# Interface mutations in a minibinder against a CobW/HypB/UreG domain protein

The target is a bacterial CobW/HypB/UreG nucleotide-binding domain-containing protein, and the sequence used here may represent a single domain of it.

Target sequence: MGEQWEAEGEGIPVFLINGFLEVGKSSFIQFTMEQEYFQTEGNTLLLLCEDGEVEYDPIKLAAHHTTPVYMENITDFQEDKLQSLARQYKAERVLIEWNGMWNQDDLYGGPMSEEVLAKQQNREPKYHVSMPKNWFLYQVITILDGSSLKIYLSNMRSFLGQMLRHAELCIVNRCDNLSNEELVDYRRKIRAMGQNAMILLEDKNGEIPQTALPEDLPYDLGQDAITLADEDYGTWFLDCMENPERYLNKEITFSAMILKRKNMPENEFVPGRMAMTCCAEDMTFLGFICKGDKKLIAPFSTRDWAKLTAKVKLEKREEYHGIGPVLHLEKIARTGEIKEPVNF

Starting binder, a helical miniprotein of 92 residues: DYRDFRESFDRLRRLLENLGNLSDLEQGDVLFLIMQAQRERELIQEILDETIREYGITDRDDRLALFFAIMQAFRDGDFDKLERYIERQFGR

The two are predicted to dock like this:
Amino acid sequence: MGEQWEAEGEGIPVFLINGFLEVGKSSFIQFTMEQEYFQTEGNTLLLLCEDGEVEYDPIKLAAHHTTPVYMENITDFQEDKLQSLARQYKAERVLIEWNGMWNQDDLYGGPMSEEVLAKQQNREPKYHVSMPKNWFLYQVITILDGSSLKIYLSNMRSFLGQMLRHAELCIVNRCDNLSNEELVDYRRKIRAMGQNAMILLEDKNGEIPQTALPEDLPYDLGQDAITLADEDYGTWFLDCMENPERYLNKEITFSAMILKRKNMPENEFVPGRMAMTCCAEDMTFLGFICKGDKKLIAPFSTRDWAKLTAKVKLEKREEYHGIGPVLHLEKIARTGEIKEPVNF
Amino acid sequence: DYRDFRESFDRLRRLLENLGNLSDLEQGDVLFLIMQAQRERELIQEILDETIREYGITDRDDRLALFFAIMQAFRDGDFDKLERYIERQFGR
Repeated sequence: MGEQWEAEGEGIPVFLINGFLEVGKSSFIQFTMEQEYFQTEGNTLLLLCEDGEVEYDPIKLAAHHTTPVYMENITDFQEDKLQSLARQYKAERVLIEWNGMWNQDDLYGGPMSEEVLAKQQNREPKYHVSMPKNWFLYQVITILDGSSLKIYLSNMRSFLGQMLRHAELCIVNRCDNLSNEELVDYRRKIRAMGQNAMILLEDKNGEIPQTALPEDLPYDLGQDAITLADEDYGTWFLDCMENPERYLNKEITFSAMILKRKNMPENEFVPGRMAMTCCAEDMTFLGFICKGDKKLIAPFSTRDWAKLTAKVKLEKREEYHGIGPVLHLEKIARTGEIKEPVNF
Repeated sequence: DYRDFRESFDRLRRLLENLGNLSDLEQGDVLFLIMQAQRERELIQEILDETIREYGITDRDDRLALFFAIMQAFRDGDFDKLERYIERQFGR
């Protein structure tokens, strides 16, 4: 398992630039090398994992003390080889132009890494990847082509999820021919896979702000009481998280699994659902804090299933690091398990 | 205040270890990470929007460069450097 970011600045920072073929990764990297915020006194190692059609300008690379090295396959990521490259070029920074068709979880861990999959399948790994321990993941940017995104969402969810999981920025360019419904849908799916990412949608005219996108909800916000279909929980959760004012004082009825944290008060619990963000191996729990009469809550244990009705409020919680949705329980009753996870 | 941003951002990066284990959710350390990420994004966006408005930044590449300069300031805890960068790049 690779090492995570260290606050004290030891080691070599790794900048990971993701995307499938021809999304503009090399252009983005060349733009970045020119920026004052990116300048450094030391040498940069640029690991090229794809044969892109846009070549780097060798004059600009030299001007920025950057040495490109081609990586032919994922198994080129071996600790001894990578450390030798860093020593040879006296690298103090690494940029990786990622191949979107490689298992990125192999570099710094994750549910789709060969090591994790082999262990879960009770078999030997088919290959091995090792990153130097002092190469820490500093920044992850993912660039997607809006004109082809539907195909990748349909056929390449695992690779897309791996590139989005740690992204701090996701740029979706070439959105010119996407309908508003497609833009809302894709943004929601990207949010599910990249919980940390700022999502930037662009067309020929520049950024498409989220405020310009319509609500595209499978329920009526004009109603004071909303009963969620089981398949609509995820859409509601993400919209309520991002736009909680839309739900203030509304009654929401839904089925959920009960989660009681070790240190929670007796009048609180977390009703929610497990969600499959990209693939069966990448699951997360989506739930808001729910307050209620402890007599109503006490009969339930973690992993019980219930259908509940609650009113949505906005409250400051330390658990949220700020203001977020808190459910105020009105009704709760046992129900059967929903076997399917939330799917986006 | 920017020191709080740095700590929150570092926690979000640690969450890259991920949420596949329900027993970790019961311990509570990872349960609300998506909400914490939302709060962090809202704060970063607020700073970005205010700077864009204050300095009249309309160019796409300038906005992107500003975004990364802001992110770097949070990682490094050096908001004086960010302020000087903004004045050099977008000042009058």

The site spans helices, strands and loops of the target. In the starting complex, binder helix 2 runs from target R261 and F285, past Y320 and M241, to N196 and M198. Binder helix 3 covers a largely hydrophobic patch formed by target F28, F31, Y37 and L169, with the acidic E168, E202 and E207 around it.

All structures and binding effects described here come from computational prediction, and none has been measured. Each trial mutates the running best, initially the starting design, and is compared with it.

## Trial 1: L19F + Q36K

L19F + Q36K is predicted to be deleterious. In a binder loop, L19 touches target T284, and the larger phenylalanine also reaches M274 and M283. On helix 2, binder Q36 hydrogen-bonds to the backbone of target E319 and lies against Y320 and H321, whereas lysine keeps only the H321 contact. A backbone hydrogen bond between binder E26 and target K262 also disappears.

The lost hydrogen bonds may outweigh both the added packing and new salt bridges to target R261 and R303, although the two mutations cannot be judged separately. The starting design remains the running best.

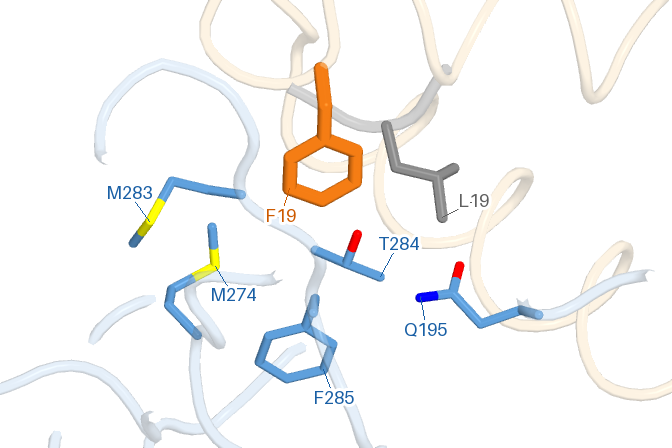
Binder L19F near target M274, M283 and T284, with the old side chain in gray, the new one in orange and target residues in blue. Each close-up shows one of several predicted models, with close polar atoms joined by dashes; some don't hold up in repeat predictions, and the text doesn't count them.

## Trial 2: F32M + D61L

This pair produces a large predicted loss and is discarded. Before mutation, binder F32 on helix 2 sits among target R261, V270, I289, E319 and Y320, while binder D61 on helix 3 touches target F31. The variant cannot be placed reliably on the target, so its contacts are unknown. A flexible methionine may be a poor replacement for a broad aromatic ring, but D61L could also contribute.

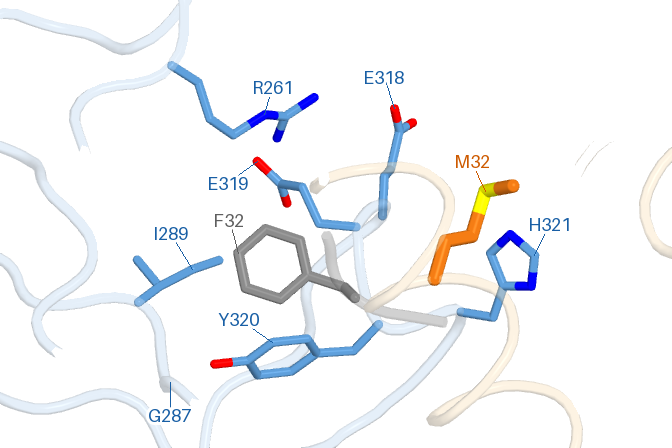
Binder F32M, with the variant laid onto the earlier design's pose, among target R261, I289, E319 and Y320.

## Trial 3: F68L

F68L is predicted to strengthen binding. On helix 3, binder F68 contacts target F28, Y37, Q139, I141 and L169, and the smaller leucine retains only F28 and Y37. The binder also shifts, bringing helix 1 against the target: binder F9 meets target E168 and N196, and binder R13 meets target L137. Binder L25 and E26 give up contacts in the process.

Leucine may allow a better overall seating while keeping the aromatic patch covered, which would explain a gain despite less local contact. F68L is carried forward.

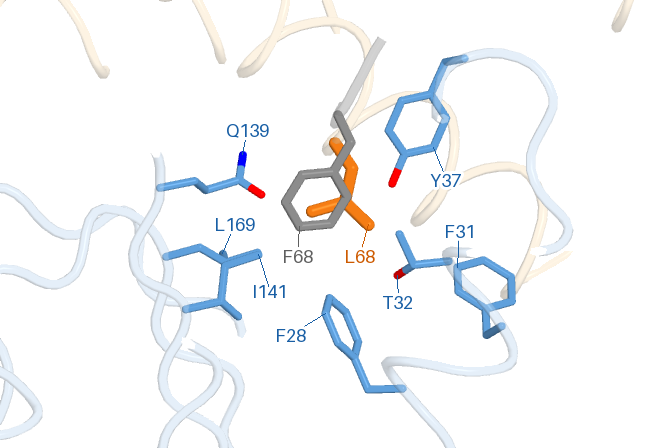
Binder F68L beside target F28, Y37, Q139, I141 and L169.

## Trial 4: Y2W + Q38H

The predicted effect of Y2W + Q38H is neutral. Binder Y2 on helix 1 has no stable partner, while tryptophan reaches target W5. On helix 2, histidine preserves the contacts of binder Q38 with target M241 and E242 and adds a hydrogen bond to the M241 backbone. Other contacts are both made and broken, and the additions bring no clear net benefit. Neither mutation is kept.

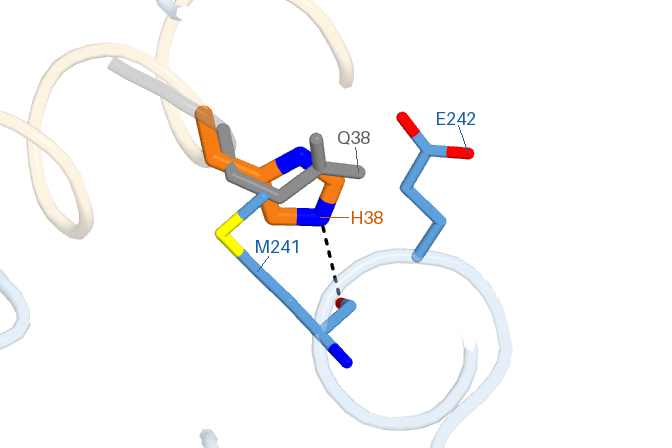
Binder Q38H next to target M241 and E242.

## Trial 5: F9R + L25E

The F9R + L25E variant ranks higher than the running best. On helix 1, binder F9 rests against target E168 and N196; arginine gives up N196 but forms a salt bridge with E168. On helix 2, binder L25 only grazes target R261 and K262. Glutamate lies against both, forms a salt bridge with R261 and makes backbone-mediated hydrogen bonds with each.

Both mutations replace a hydrophobic group beside a charged target residue with the complementary charge. That is a plausible source of the gain, though the share of each is unknown. Both join the running best.

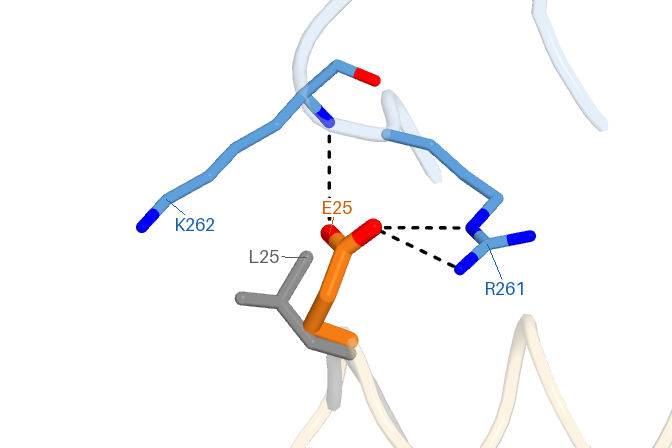
Binder L25E next to target R261 and K262.

## Trial 6: E25D + G28L

Together, these helix 2 mutations leave the ranking essentially unchanged. The shorter aspartate keeps the backbone hydrogen bond from binder position 25 to target R261, but loses the salt bridge and the K262 contacts. Binder G28 trades its own backbone hydrogen bond to target R261 for leucine packing against L259, R261, V270 and F285. New hydrophobic contact may offset the lost polar interactions. The running best retains E25 and G28.

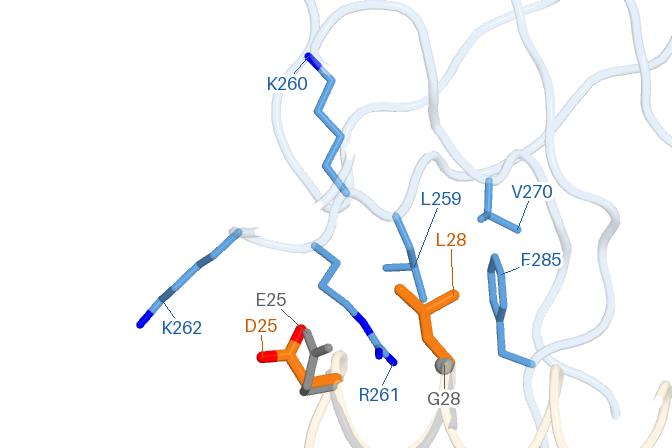
Binder G28L and E25D with target L259, R261, K262, V270 and F285.

## Trial 7: F32R + Y85I

F32R + Y85I is predicted to weaken binding and is not adopted. Binder F32 fits among target R261, I289, E319 and Y320. Arginine keeps only the packing with E319 and brings a positive charge close to R261. On helix 4, isoleucine touches target E36 and Y37 just as binder Y85 does. Lost aromatic packing and charge repulsion at position 32 are therefore the likelier explanation, although the trial does not isolate them.

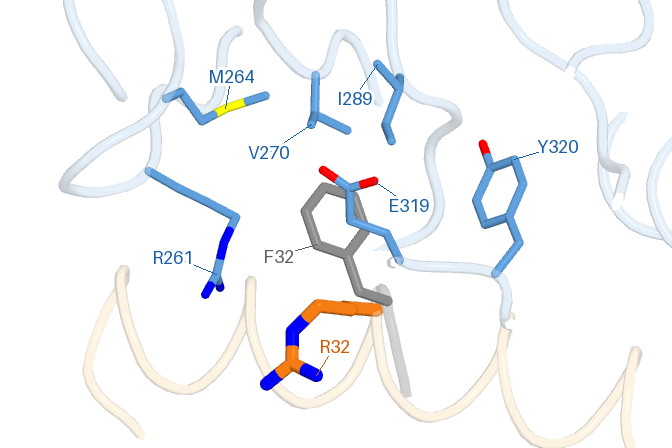
Binder F32R among target R261, I289, E319 and Y320.

## Trial 8: R13N + Q72M

Neither a gain nor a loss is predicted for R13N + Q72M. On helix 1, binder R13 lies along target L137 and H166; asparagine loses L137 but hydrogen-bonds to H166 and N196. On helix 3, binder Q72 hydrogen-bonds to the backbone of target Y37, and methionine substitutes nonpolar contact with the same residue. Each position exchanges one kind of interaction for another, possibly of similar value. The running best is unchanged.

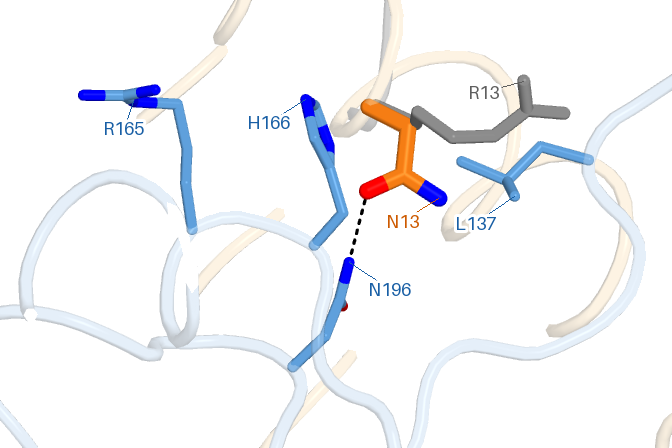
Binder R13N near target L137, R165, H166 and N196.

## Trial 9: L19P

L19P is predicted to be neutral. In the running best, binder L19 touches target D282, and proline keeps that contact while adding P111. Elsewhere, binder D76 loses contact with target Y138. Proline restricts the backbone and lacks an amide hydrogen, features that are probably easier to accommodate in this loop than within a helix. The mutation is not carried forward.

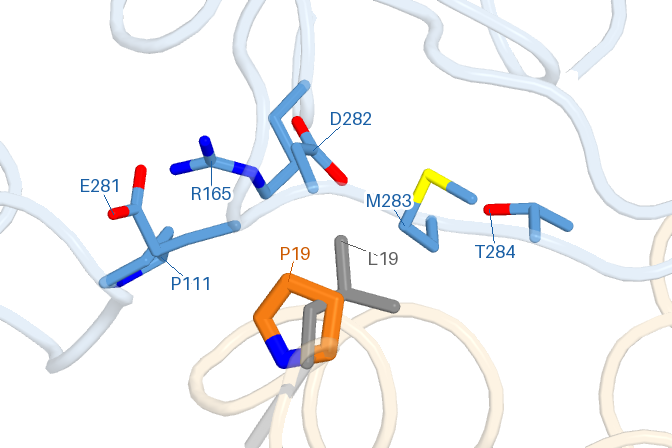
Binder L19P near target P111, R165, D282 and T284.

## Trial 10: D61G

The D61G variant ranks about level with the running best, which stays in place. Removing the side chain nearly abolishes the contact between this helix 3 position and target F31, while binder F32 gains contact with target V270. The aspartate thus appears dispensable. Its removal alone is unlikely to explain trial 2, although a bulky leucine could behave differently from glycine.

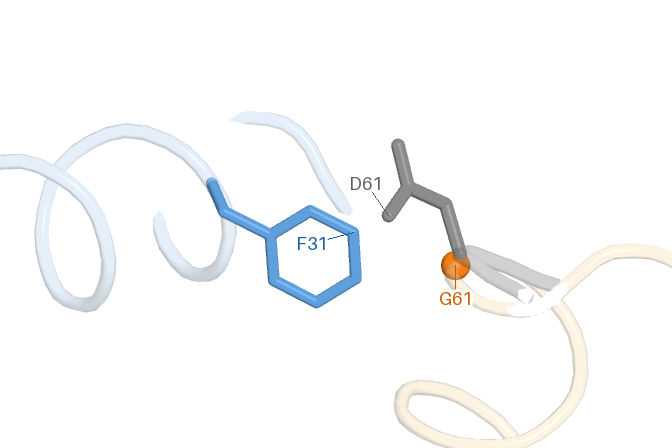
Binder D61G beside target F31.

## Trial 11: L64V + R75Y

L64V + R75Y is far inferior by the score and is rejected. Both positions lie on helix 3, where binder L64 contacts target F31, and binder R75 rests on target Y138 and hydrogen-bonds to the backbones of L137 and Y138. No dependable model of the variant complex emerges, so any explanation is tentative. Valine is shorter than leucine and less favorable in a helix, and tyrosine cannot reproduce arginine's array of hydrogen-bond donors. Either change, or both, could be responsible.

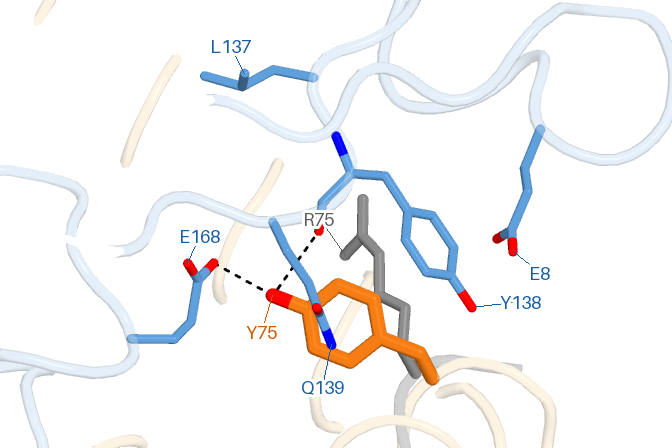
Binder R75Y with target L137, Y138, Q139 and E168.

## Trial 12: L16S + R60K

A large predicted loss follows from L16S + R60K. On helix 1, serine still touches target R165, as binder L16 does. On helix 3, binder R60 only brushes target G206, whereas lysine makes fuller contact and hydrogen-bonds to the backbone of target K204. Binder R13 and Q27 lose their packing with target L137 and T284, respectively.

These modest changes do not explain the size of the loss. Serine's smaller nonpolar surface and lower helix propensity may play a part. Neither mutation is retained.

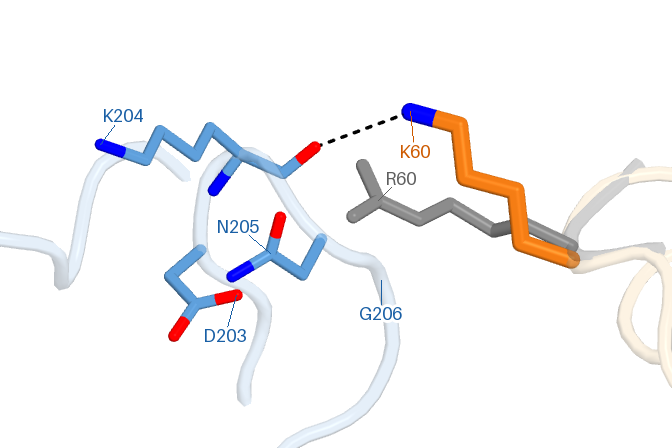
Binder R60K near target D203, K204, N205 and G206.

## Trial 13: L19I + F67R

L19I + F67R is predicted to be beneficial. In the loop, binder L19 touches only target D282, while isoleucine also reaches R165 and T284. On helix 3, binder F67 lies against target L169 and M198, and arginine instead forms a salt bridge with target E207. Nearby, binder M71 picks up target M198 and binder L64 picks up target F28.

The binder thus seems to gain a charge pair while neighboring side chains keep the hydrophobic surface covered. Better loop packing may contribute as well, and neither mutation can be credited alone. Both enter the running best.

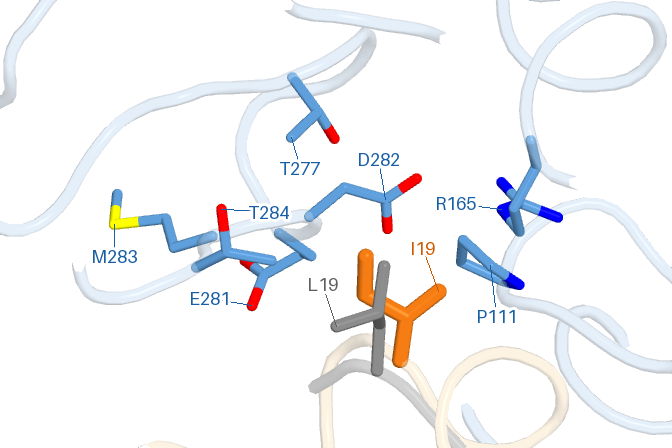
Binder L19I among target R165, D282, M283 and T284.

## Trial 14: A69V

A69V has no appreciable predicted effect and is not kept. Alanine and valine at this helix 3 position both touch target Y37. Around them, binder Q72 loses its hydrogen bond to the target Y37 backbone and gains contact with Y138, while binder A65 and Y85 lose contact with target Q35 and E36, respectively. The extra bulk appears to rearrange its neighbors without finding a new partner.

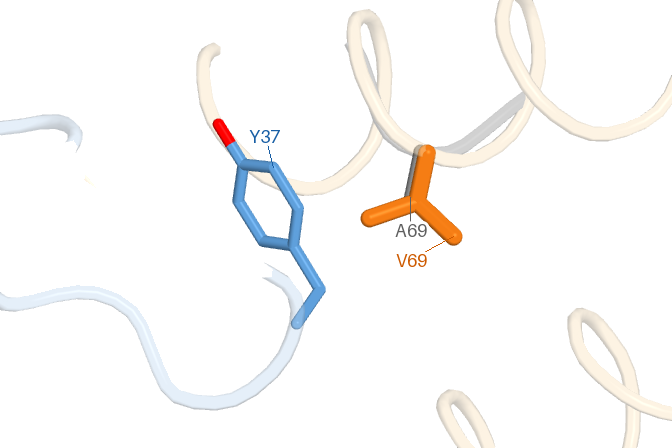
Binder A69V beside target Y37.

## Trial 15: E17Q + Q72S

By the score, E17Q + Q72S is comparable to the running best. On helix 1, glutamine preserves the main-chain hydrogen bond between binder position 17 and target G110, and it adds packing and a hydrogen bond with target Y108. On helix 3, serine loses the hydrogen bond from binder Q72 to the target Y37 backbone and scarcely reaches the surface. The changes may cancel, or both may be minor, as trial 8 also hints for position 72. Neither is adopted.

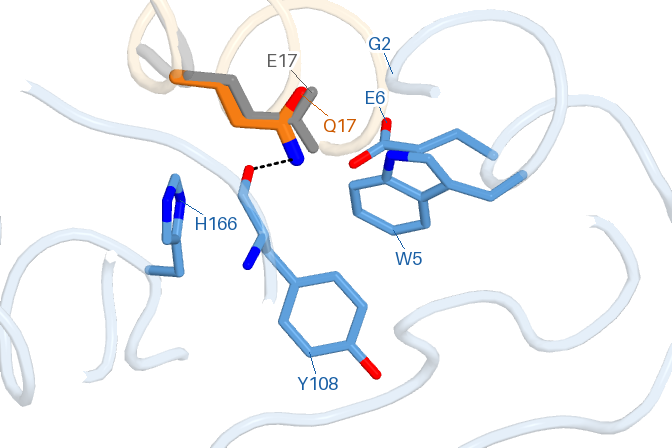
Binder E17Q near target W5, Y108 and H166.

## The resulting design

The best design overall carries F9R + L19I + L25E + F67R + F68L. It ranks far higher than the starting design, and its interface is predicted with confidence.

Final sequence: DYRDFRESRDRLRRLLENIGNLSDEEQGDVLFLIMQAQRERELIQEILDETIREYGITDRDDRLALRLAIMQAFRDGDFDKLERYIERQFGR

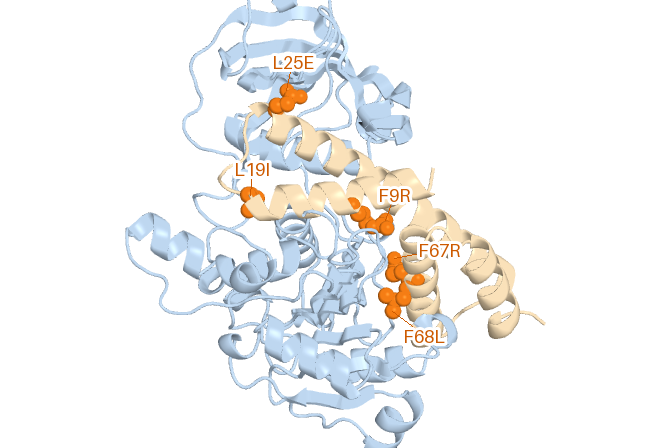
The whole final complex, with the target in pale blue, the binder in pale orange and side chains that differ from the start as orange spheres.

## What the predictions favor at this site

Binder helices 2 and 3 carry most of the modelled interface. On helix 2, hydrophobic L31, F32 and M35 cover the target surface around F285, I289, M241 and Y320. On helix 3, L64, L68 and M71 cover target F28, F31, Y37, L169 and M198. The preference for leucine over phenylalanine at binder position 68 is the only gain traced to a single mutation.

Around these patches, the predictions favor complementary charges: arginine at binder position 9 near target E168, glutamate at 25 against target R261, and arginine at 67 against target E207. Isoleucine suits the loop at binder position 19. The evidence for each of these comes from paired mutations.

The predictions argue for keeping binder L16, F32, Q36, L64 and R75, with the caveat that each is replaced only alongside another mutation. The case is strongest for the aromatic ring at position 32, since both variants lacking it rank lower, and a positive charge there beside target R261 appears best avoided. Binder L19P, D61G and A69V are tolerated without benefit, and position 72 also seems permissive. Added bulk or extra contacts alone do not reliably improve predicted binding.